A glutamate, its acidic side chain set among the leucines and valines of a helical surface, was the most distinctive residue of the site. It belonged to the target, zinc finger SWIM domain-containing protein 7-like from Branchiostoma. Every structure here was computed, and every verdict on binding came from a prediction rather than a measurement.

The target sequence was: MASGQLGTVATQLLLEVKHLYSRNSYLSDDLLSALQDVFGTSLLASLDIVDRKGVTHVTCPSGRHLYLVVGSSGRLYTCLPSGLYCPCSFFTYATLMRGESLVCKHVLAVQLSQAMGTFQHLTVSDEELVGLLMNKDTAQ

The starting design, an 88-residue minibinder, was: SKALQKNINILLKAYSGFKVLVKRGKKETALEVLDTVSKSIQESEDFKGFNDAQRKKILTGMEAIRYLIEEGDMTDERYKQLKEFLNN

Backbone model:
């Protein structure tokens, strides 16, 4: 993640999430506190999404992939892998328009799910995956 | 200034990450991450616009953090001392 001066700290903290969760299936208070300091209010909301198994890794035969995130209202957000893009209003306003936030709760939920190994998995056709990409603006 | 406070906050948030790394026995990793954060701050437009006193404050804060990582002395009391220094 190259989105600011704290990006390398965030990367190392996510590696620590992976290491600790793989061994213990829990996250220490110190790690949670550091994640909160770095990611701000997005952390609690993202952990709720992860706990609800709300992140799905979608793959297709051509090798393309994306992530579907179920928000608190039940809405689906399509998050892109390489740019860590999310169509939600937080990402659009805070990240793209102001450059002020590291990531939104949906992108952070993807990052945490990857670190913790808690993705749901779905294989779709190449055509279905293109359809999901074309419907990227679902923030409402 | 807003730019100075922004960069002070970056250092304080980074401190929390370094504390985790040091507790996990990863002092070398913490120092490497500090170098990257420090370089990013020093190459930023904010830093280029600081006066000498502002630059000295940020650079001294970076050196204080380096010392605390090396000694393994990243307590809540040391955080408070660092925060007091940076904000005054």
């Amino acid at each position: 993640m190259a989105s600011g001066q704290l990006g390398t700290v965030a990367t190392q903290l996510l590696l620590e999430v992976k290491h600790l969760y793989s061994r213990n299936s829990y996250l220490s208070d110190d790690l949670l506190s550091a994640l909160q300091d770095v990611f701000g209010t997005s952390l609690l909301a993202s952990l709720d999404i992860v706990d609800r198994k709300g992140v799905t890794h979608v793959t297709c035969p051509s090798g393309r992939h994306l992530y579907l995130v179920v928000g608190s209202s039940g809405r689906l957000y399509t998050c892109l892998p390489s740019g860590l893009y999310c169509p939600c209003s937080f990402f659009t306003y805070a990240t793209l328009m102001r450059g002020e936030s590291l990531v939104c709760k949906h992108v952070l939920a993807v990052q945490l799910s990857q670190a913790m190994g808690t993705f749901q998995h779905l294989t779709v056709s190449d055509e279905e995956l293109v359809g999901l990409l074309m419907n990227k603006d679902t923030a409402q | 200034s807003k730019a100075l406070q922004k960069n002070i906050n970056i250092l304080l948030k980074a401190y929390s990450g370094f504390k985790v790394l040091v507790k996990r026995g990863k002092k070398e990793t913490a120092l490497e991450v500090l170098d990257t954060v420090s370089k990013s701050i020093q190459e930023s437009e904010d830093f280029k616009g600081f006066n000498d006193a502002q630059r000295k404050k940020i650079l001294t804060g970076m050196e204080a953090i380096r010392y605390l990582i090396e000694e393994g002395d990243m307590t809540d009391e040391r955080y408070k001392q660092l925060k007091e220094f940076l904000n005054n």

In the starting model, the binder's first helix laid I10, K13, S16, V20 and L21 against the target, and its second helix added T29, V33, T36 and S40. From the loop between them, K26 formed a salt bridge with that glutamate, target E16. Each round mutated the running best, which was initially this design.

In round 1, as a result of K13Y, F18Y and V33L, much predicted affinity was lost. Binder K13 had rested against target L6 and D37, V33 against T8, V9 and Q12, and F18 had only grazed V9. The variant could not be placed reliably on the target. Added bulk may have spoiled the fit, but no single mutation could be blamed.

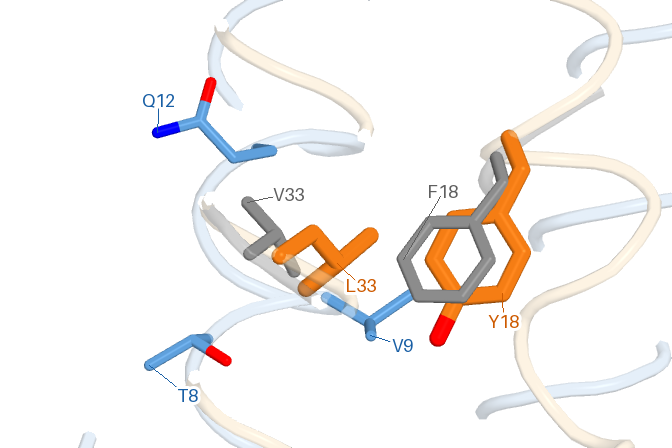
V33L and F18Y overlaid on the earlier pose near target T8, V9 and Q12, with old side chains gray, new ones orange and target residues blue. These views use one predicted model apiece and draw its polar contacts as dashes; the text goes by what most predictions agree on, which may be fewer bonds.

The A14N variant of round 2, modelled in complex with the target, was seemingly a far weaker binder. The alanine had lightly touched target L6 and V9, and with asparagine no dependable pose emerged. A polar amide beside these hydrocarbon side chains would probably shed water without finding hydrogen bonds in return.

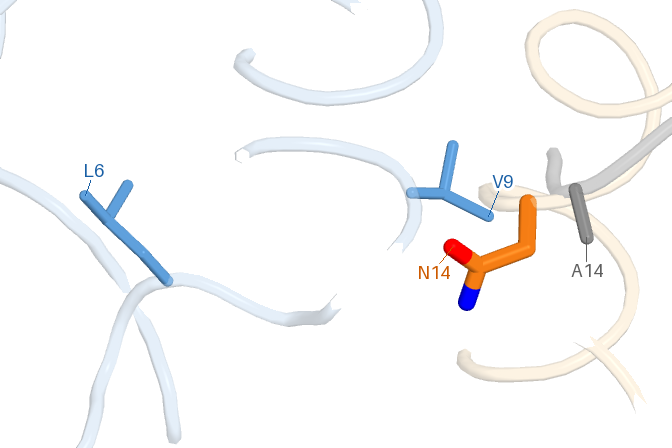
A14N beside target L6 and V9.

For the I10P, R24S and K26M variant of round 3, binding was expected to be far weaker than the running best's. Binder I10 had lain against target Q5 and L6, R24 had hydrogen-bonded to S28, and K26 had paired with E16. The new binding mode was uncertain. Proline tends to break helices and methionine cannot form a salt bridge, though the round did not separate these effects.

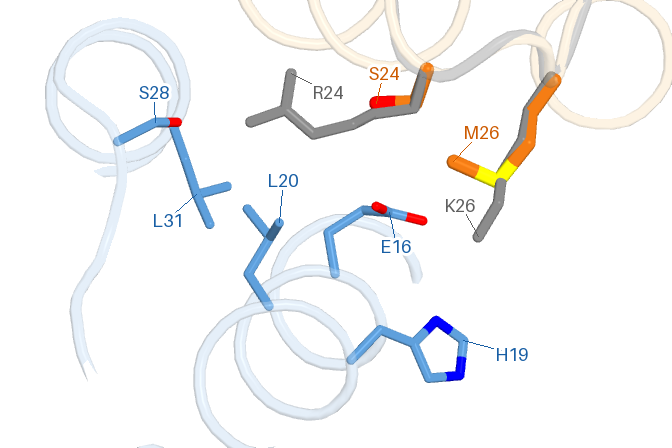
R24S and K26M overlaid on the earlier pose, with target E16, H19, L20, S28 and L31.

Relative to the running best, K26E in round 4 was predicted to disfavor complex formation. The lysine had both leaned on target E16 and complemented its charge, whereas the variant found no convincing position. Placing one carboxylate beside another plausibly turned attraction into repulsion.

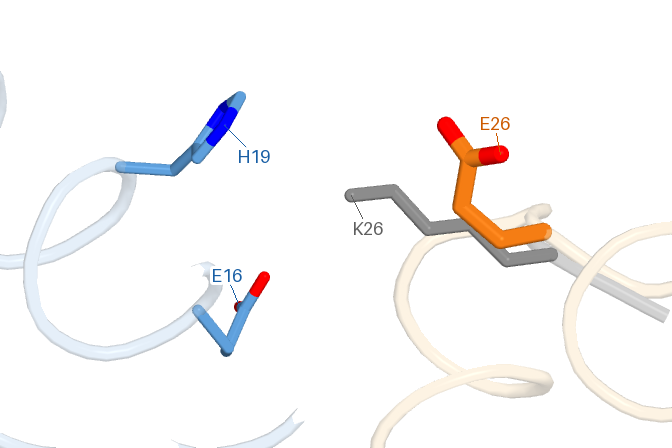
K26E near target E16 and H19.

In round 5, the computed consequence of A14I was weakened binding. Isoleucine settled against target V9, which alanine had merely brushed, but binder I10 lost its packing with target L6, as did binder S16 with target D37. The branched side chain seemed to act as a wedge, gaining a local contact at the expense of the wider fit.

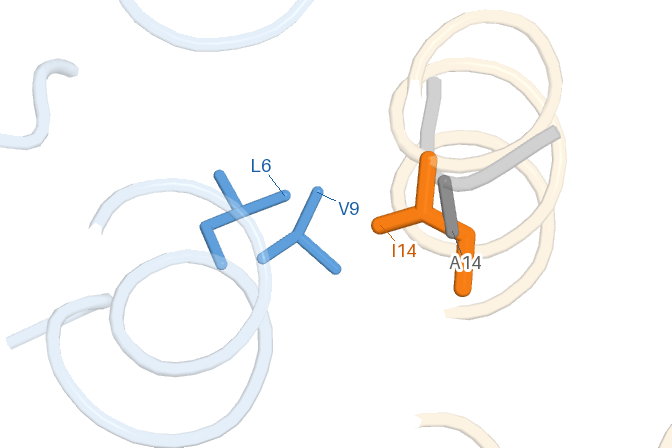
A14I beside target L6 and V9.

As a result of I10M in round 6, predicted affinity was lost. Methionine met target Q5 and L6 just as isoleucine had, so the contacts did not explain the decline. One possibility was that its more flexible chain cost more to hold in place.

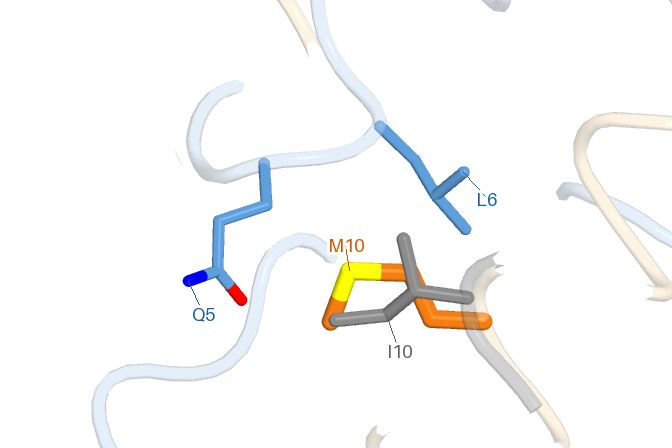
I10M against target Q5 and L6.

The round 7 variant, carrying V20I, K23W and K26Q, appeared a much weaker binder when modelled with the target. Binder V20 had nestled against target L13 and L31, while K23 and K26 had formed salt bridges with D30 and E16. No trustworthy pose remained. Removing both positive charges was a likely cost, although crowding by isoleucine or tryptophan could also have contributed.

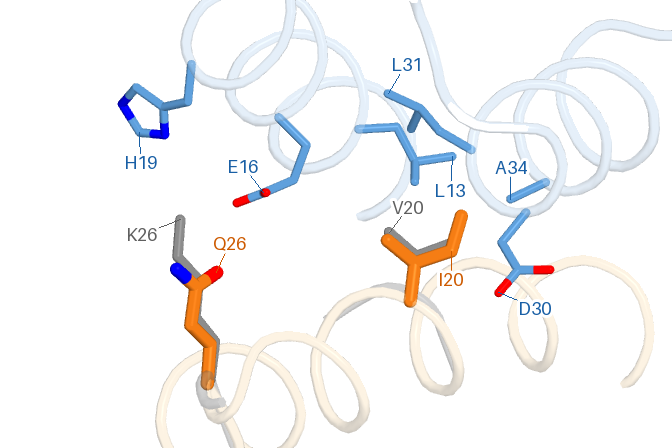
V20I and K26Q overlaid on the earlier pose, with target L13, E16, H19, D30, L31 and A34.

For A14L, F18Y and L21K in round 8, the expectation was binding far below the running best's. Binder A14 and F18 had been just within reach of target V9, and L21 had packed against Q12 and E16. The variant's placement was unresolved. Enlarging position 14 had already proved unfavorable, but its share could not be distinguished from those of the new hydroxyl and the new charge.

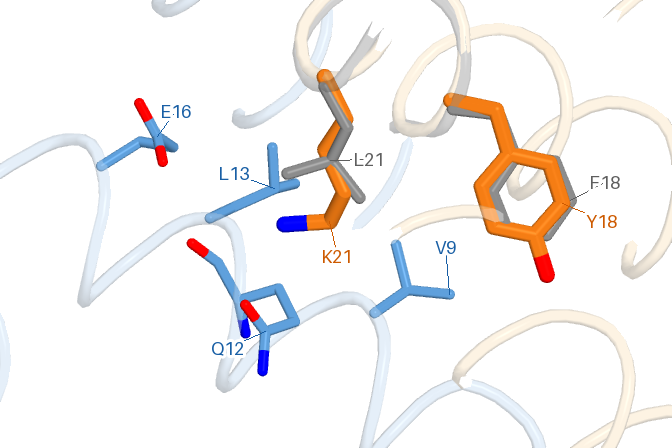
L21K and F18Y overlaid on the earlier pose, with target V9, Q12, L13 and E16.

Relative to the running best, L21F in round 9 seemed to favor complex formation in the model. Phenylalanine kept the leucine's contacts with target Q12 and E16 and also reached L13. Its broad ring presumably covered nonpolar surface that leucine had left open. This variant became the running best.

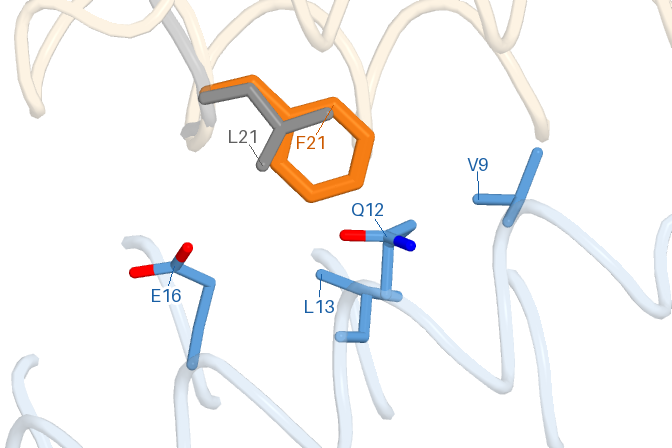
L21F among target V9, Q12, L13 and E16.

In round 10, the predicted consequence of S16R, K23N and T29Q was greatly weakened binding. Binder S16 had fitted against target A34 and hydrogen-bonded to D37, K23 had paired with D30, and T29 had touched Q12. The model offered no firm arrangement for their replacements. Either the loss of the charge facing D30 or the longer side chains at the other positions might have been responsible.

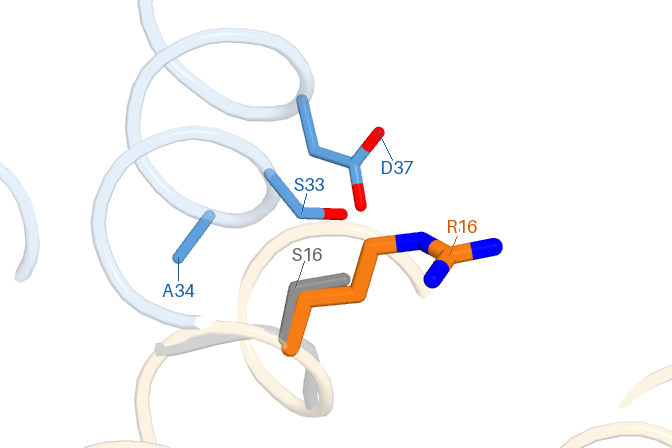
S16R overlaid on the earlier pose, with target S33, A34 and D37.

As a result of R24S in round 11, predicted affinity was gained. In the running best, the arginine had by now formed a salt bridge with target E16 and lain against L20; serine instead made a hydrogen bond to E16. A short donor may have served the glutamate without the cost of ordering a long side chain. The mutation was carried forward with L21F. It had also been part of round 3, a reminder that a poor combination can contain a useful change.

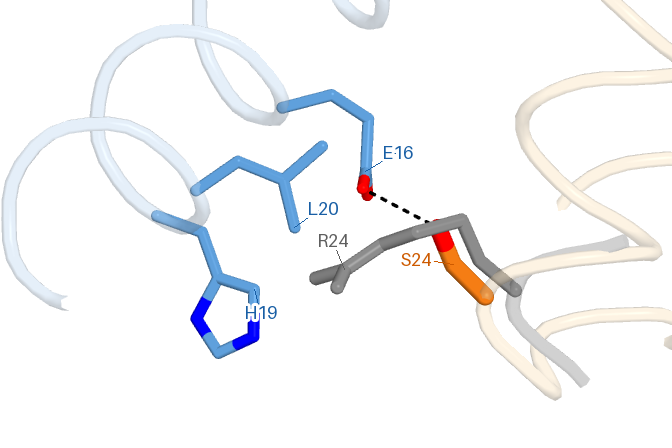
R24S near target E16, H19 and L20.

Modelled in complex with the target, the I10V variant of round 12 was seemingly no different as a binder. Valine retained the contact with target L6 but gave up that with Q5, suggesting that the nonpolar pairing mattered more. The running best kept its isoleucine.

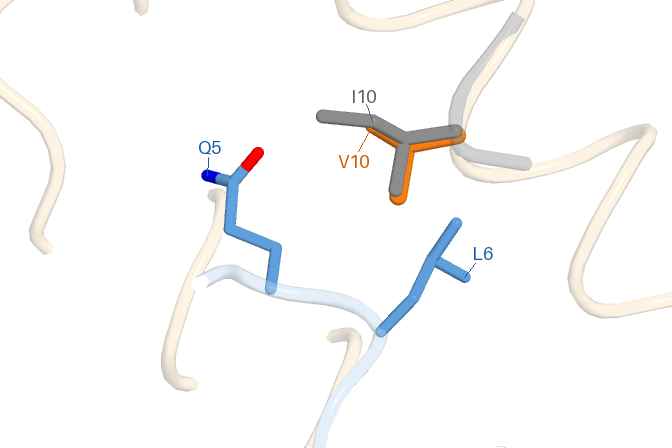
I10V beside target Q5 and L6.

For the K6T variant of round 13, binding was expected to be on par with the running best's. The lysine had only skimmed target Q5, and threonine made no lasting contact, so little appeared to depend on this peripheral position. The variant was not adopted.

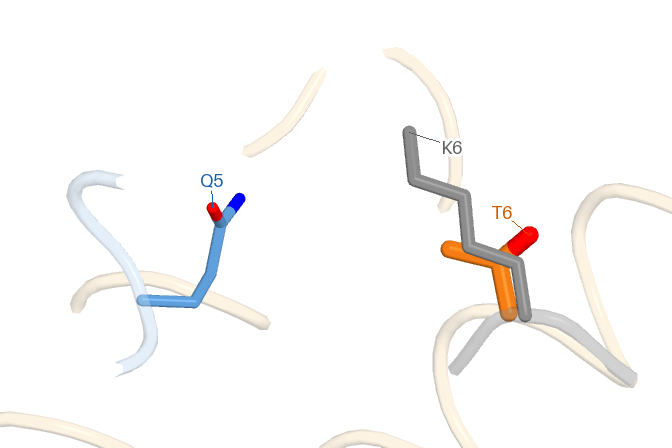
K6T near target Q5.

Variant I10R, assessed against the target in round 14, showed a large loss in computed affinity. Isoleucine had covered target Q5 and L6, whereas the arginine variant had no well-defined pose. Together with the methionine and valine results, this suggested a preference for a compact, branched, nonpolar side chain next to target L6.

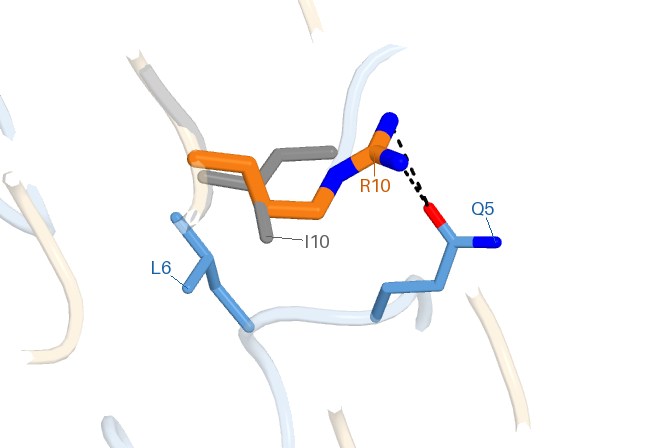
I10R beside target Q5 and L6.

Relative to the running best, K6T, V33S and Y67K in round 15 were predicted to favor complex formation. Binder V33 had pressed against target T8 and V9, while serine only brushed those residues and Q12. Binder T6 had no persistent contact, nor did position 67, on the fourth helix, before or after mutation. The contacts thus left the gain unexplained. K6T alone had been neutral, which pointed toward the other mutations or the combination, and all three were carried forward.

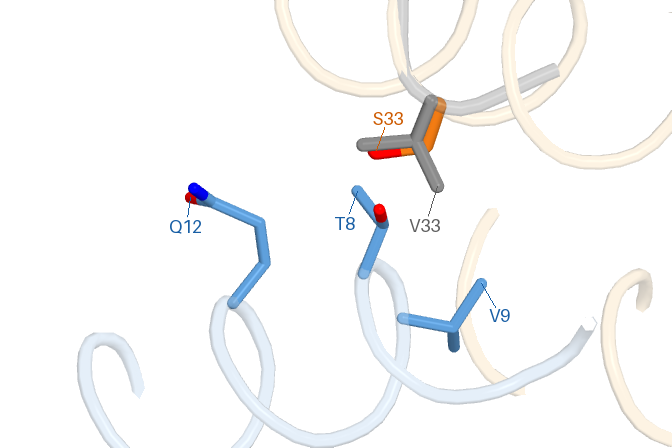
V33S facing target T8, V9 and Q12.

In round 16, the modelled consequence of N7Q, I10V and S16K was preserved binding. Binder Q7 hydrogen-bonded to target Q5, which asparagine had scarcely reached, and V10 maintained the packing with Q5 and L6. Binder K16 still lay against target A34 and D37, exchanged the serine's hydrogen bond to D37 for a salt bridge, and added a hydrogen bond to S33. The new polar contacts may only have repaid the cost of displacing water. The running best stayed as it was.

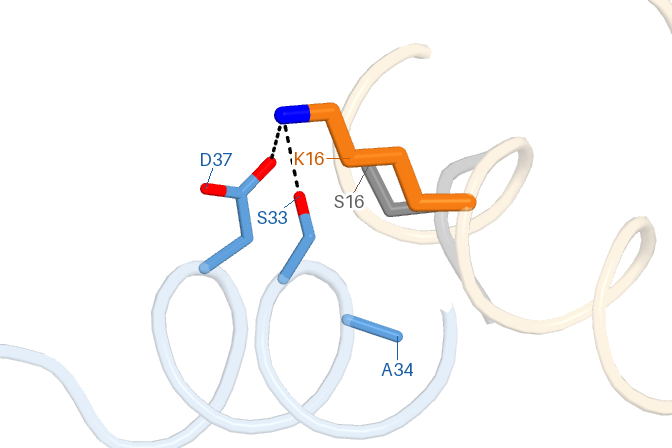
S16K with target S33, A34 and D37.

The best design overall came from round 15. It carried K6T, L21F, R24S, V33S and Y67K, had a confidently modelled interface, and was predicted to bind far better than the starting design.

Its sequence was: SKALQTNINILLKAYSGFKVFVKSGKKETALESLDTVSKSIQESEDFKGFNDAQRKKILTGMEAIRKLIEEGDMTDERYKQLKEFLNN

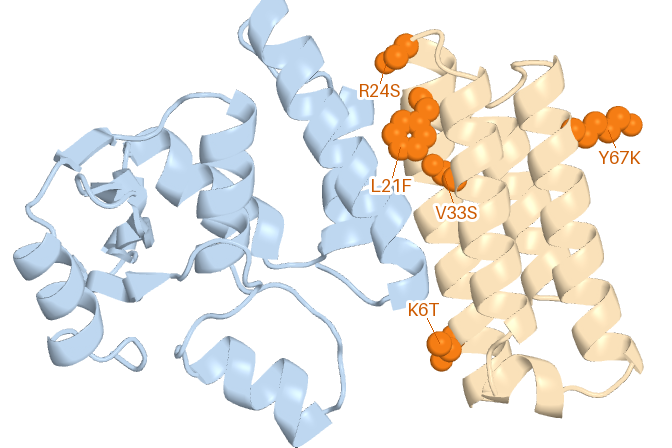
The whole final complex, with the target pale blue, the binder pale orange and side chains that differ from the start shown as orange spheres.

The predictions favored a binder whose first helix brought closely fitted nonpolar groups to the target's leucines. That meant isoleucine or valine at binder position 10 against target L6, valine at 20 against L13 and L31, and phenylalanine in preference to leucine at 21 across Q12, L13 and E16. Binder K13 spanned target L6 and D37, while T29, T36 and S40 lined up along target Q12, T8 and Q5. These four residues and V20 were never mutated alone, so their individual worth remained uncertain.

Around this core, the favored design met the target's acids with positive charges and hydrogen-bond donors. Target E16 received binder K26 and S24, with serine preferred to arginine. Target D30 received binder K19 and K23, and target D37 received binder S16, where lysine was tolerated in one combination. The predictions argued against an acid at binder position 26, methionine or arginine at 10, and any of the larger side chains tried in place of the alanine at 14.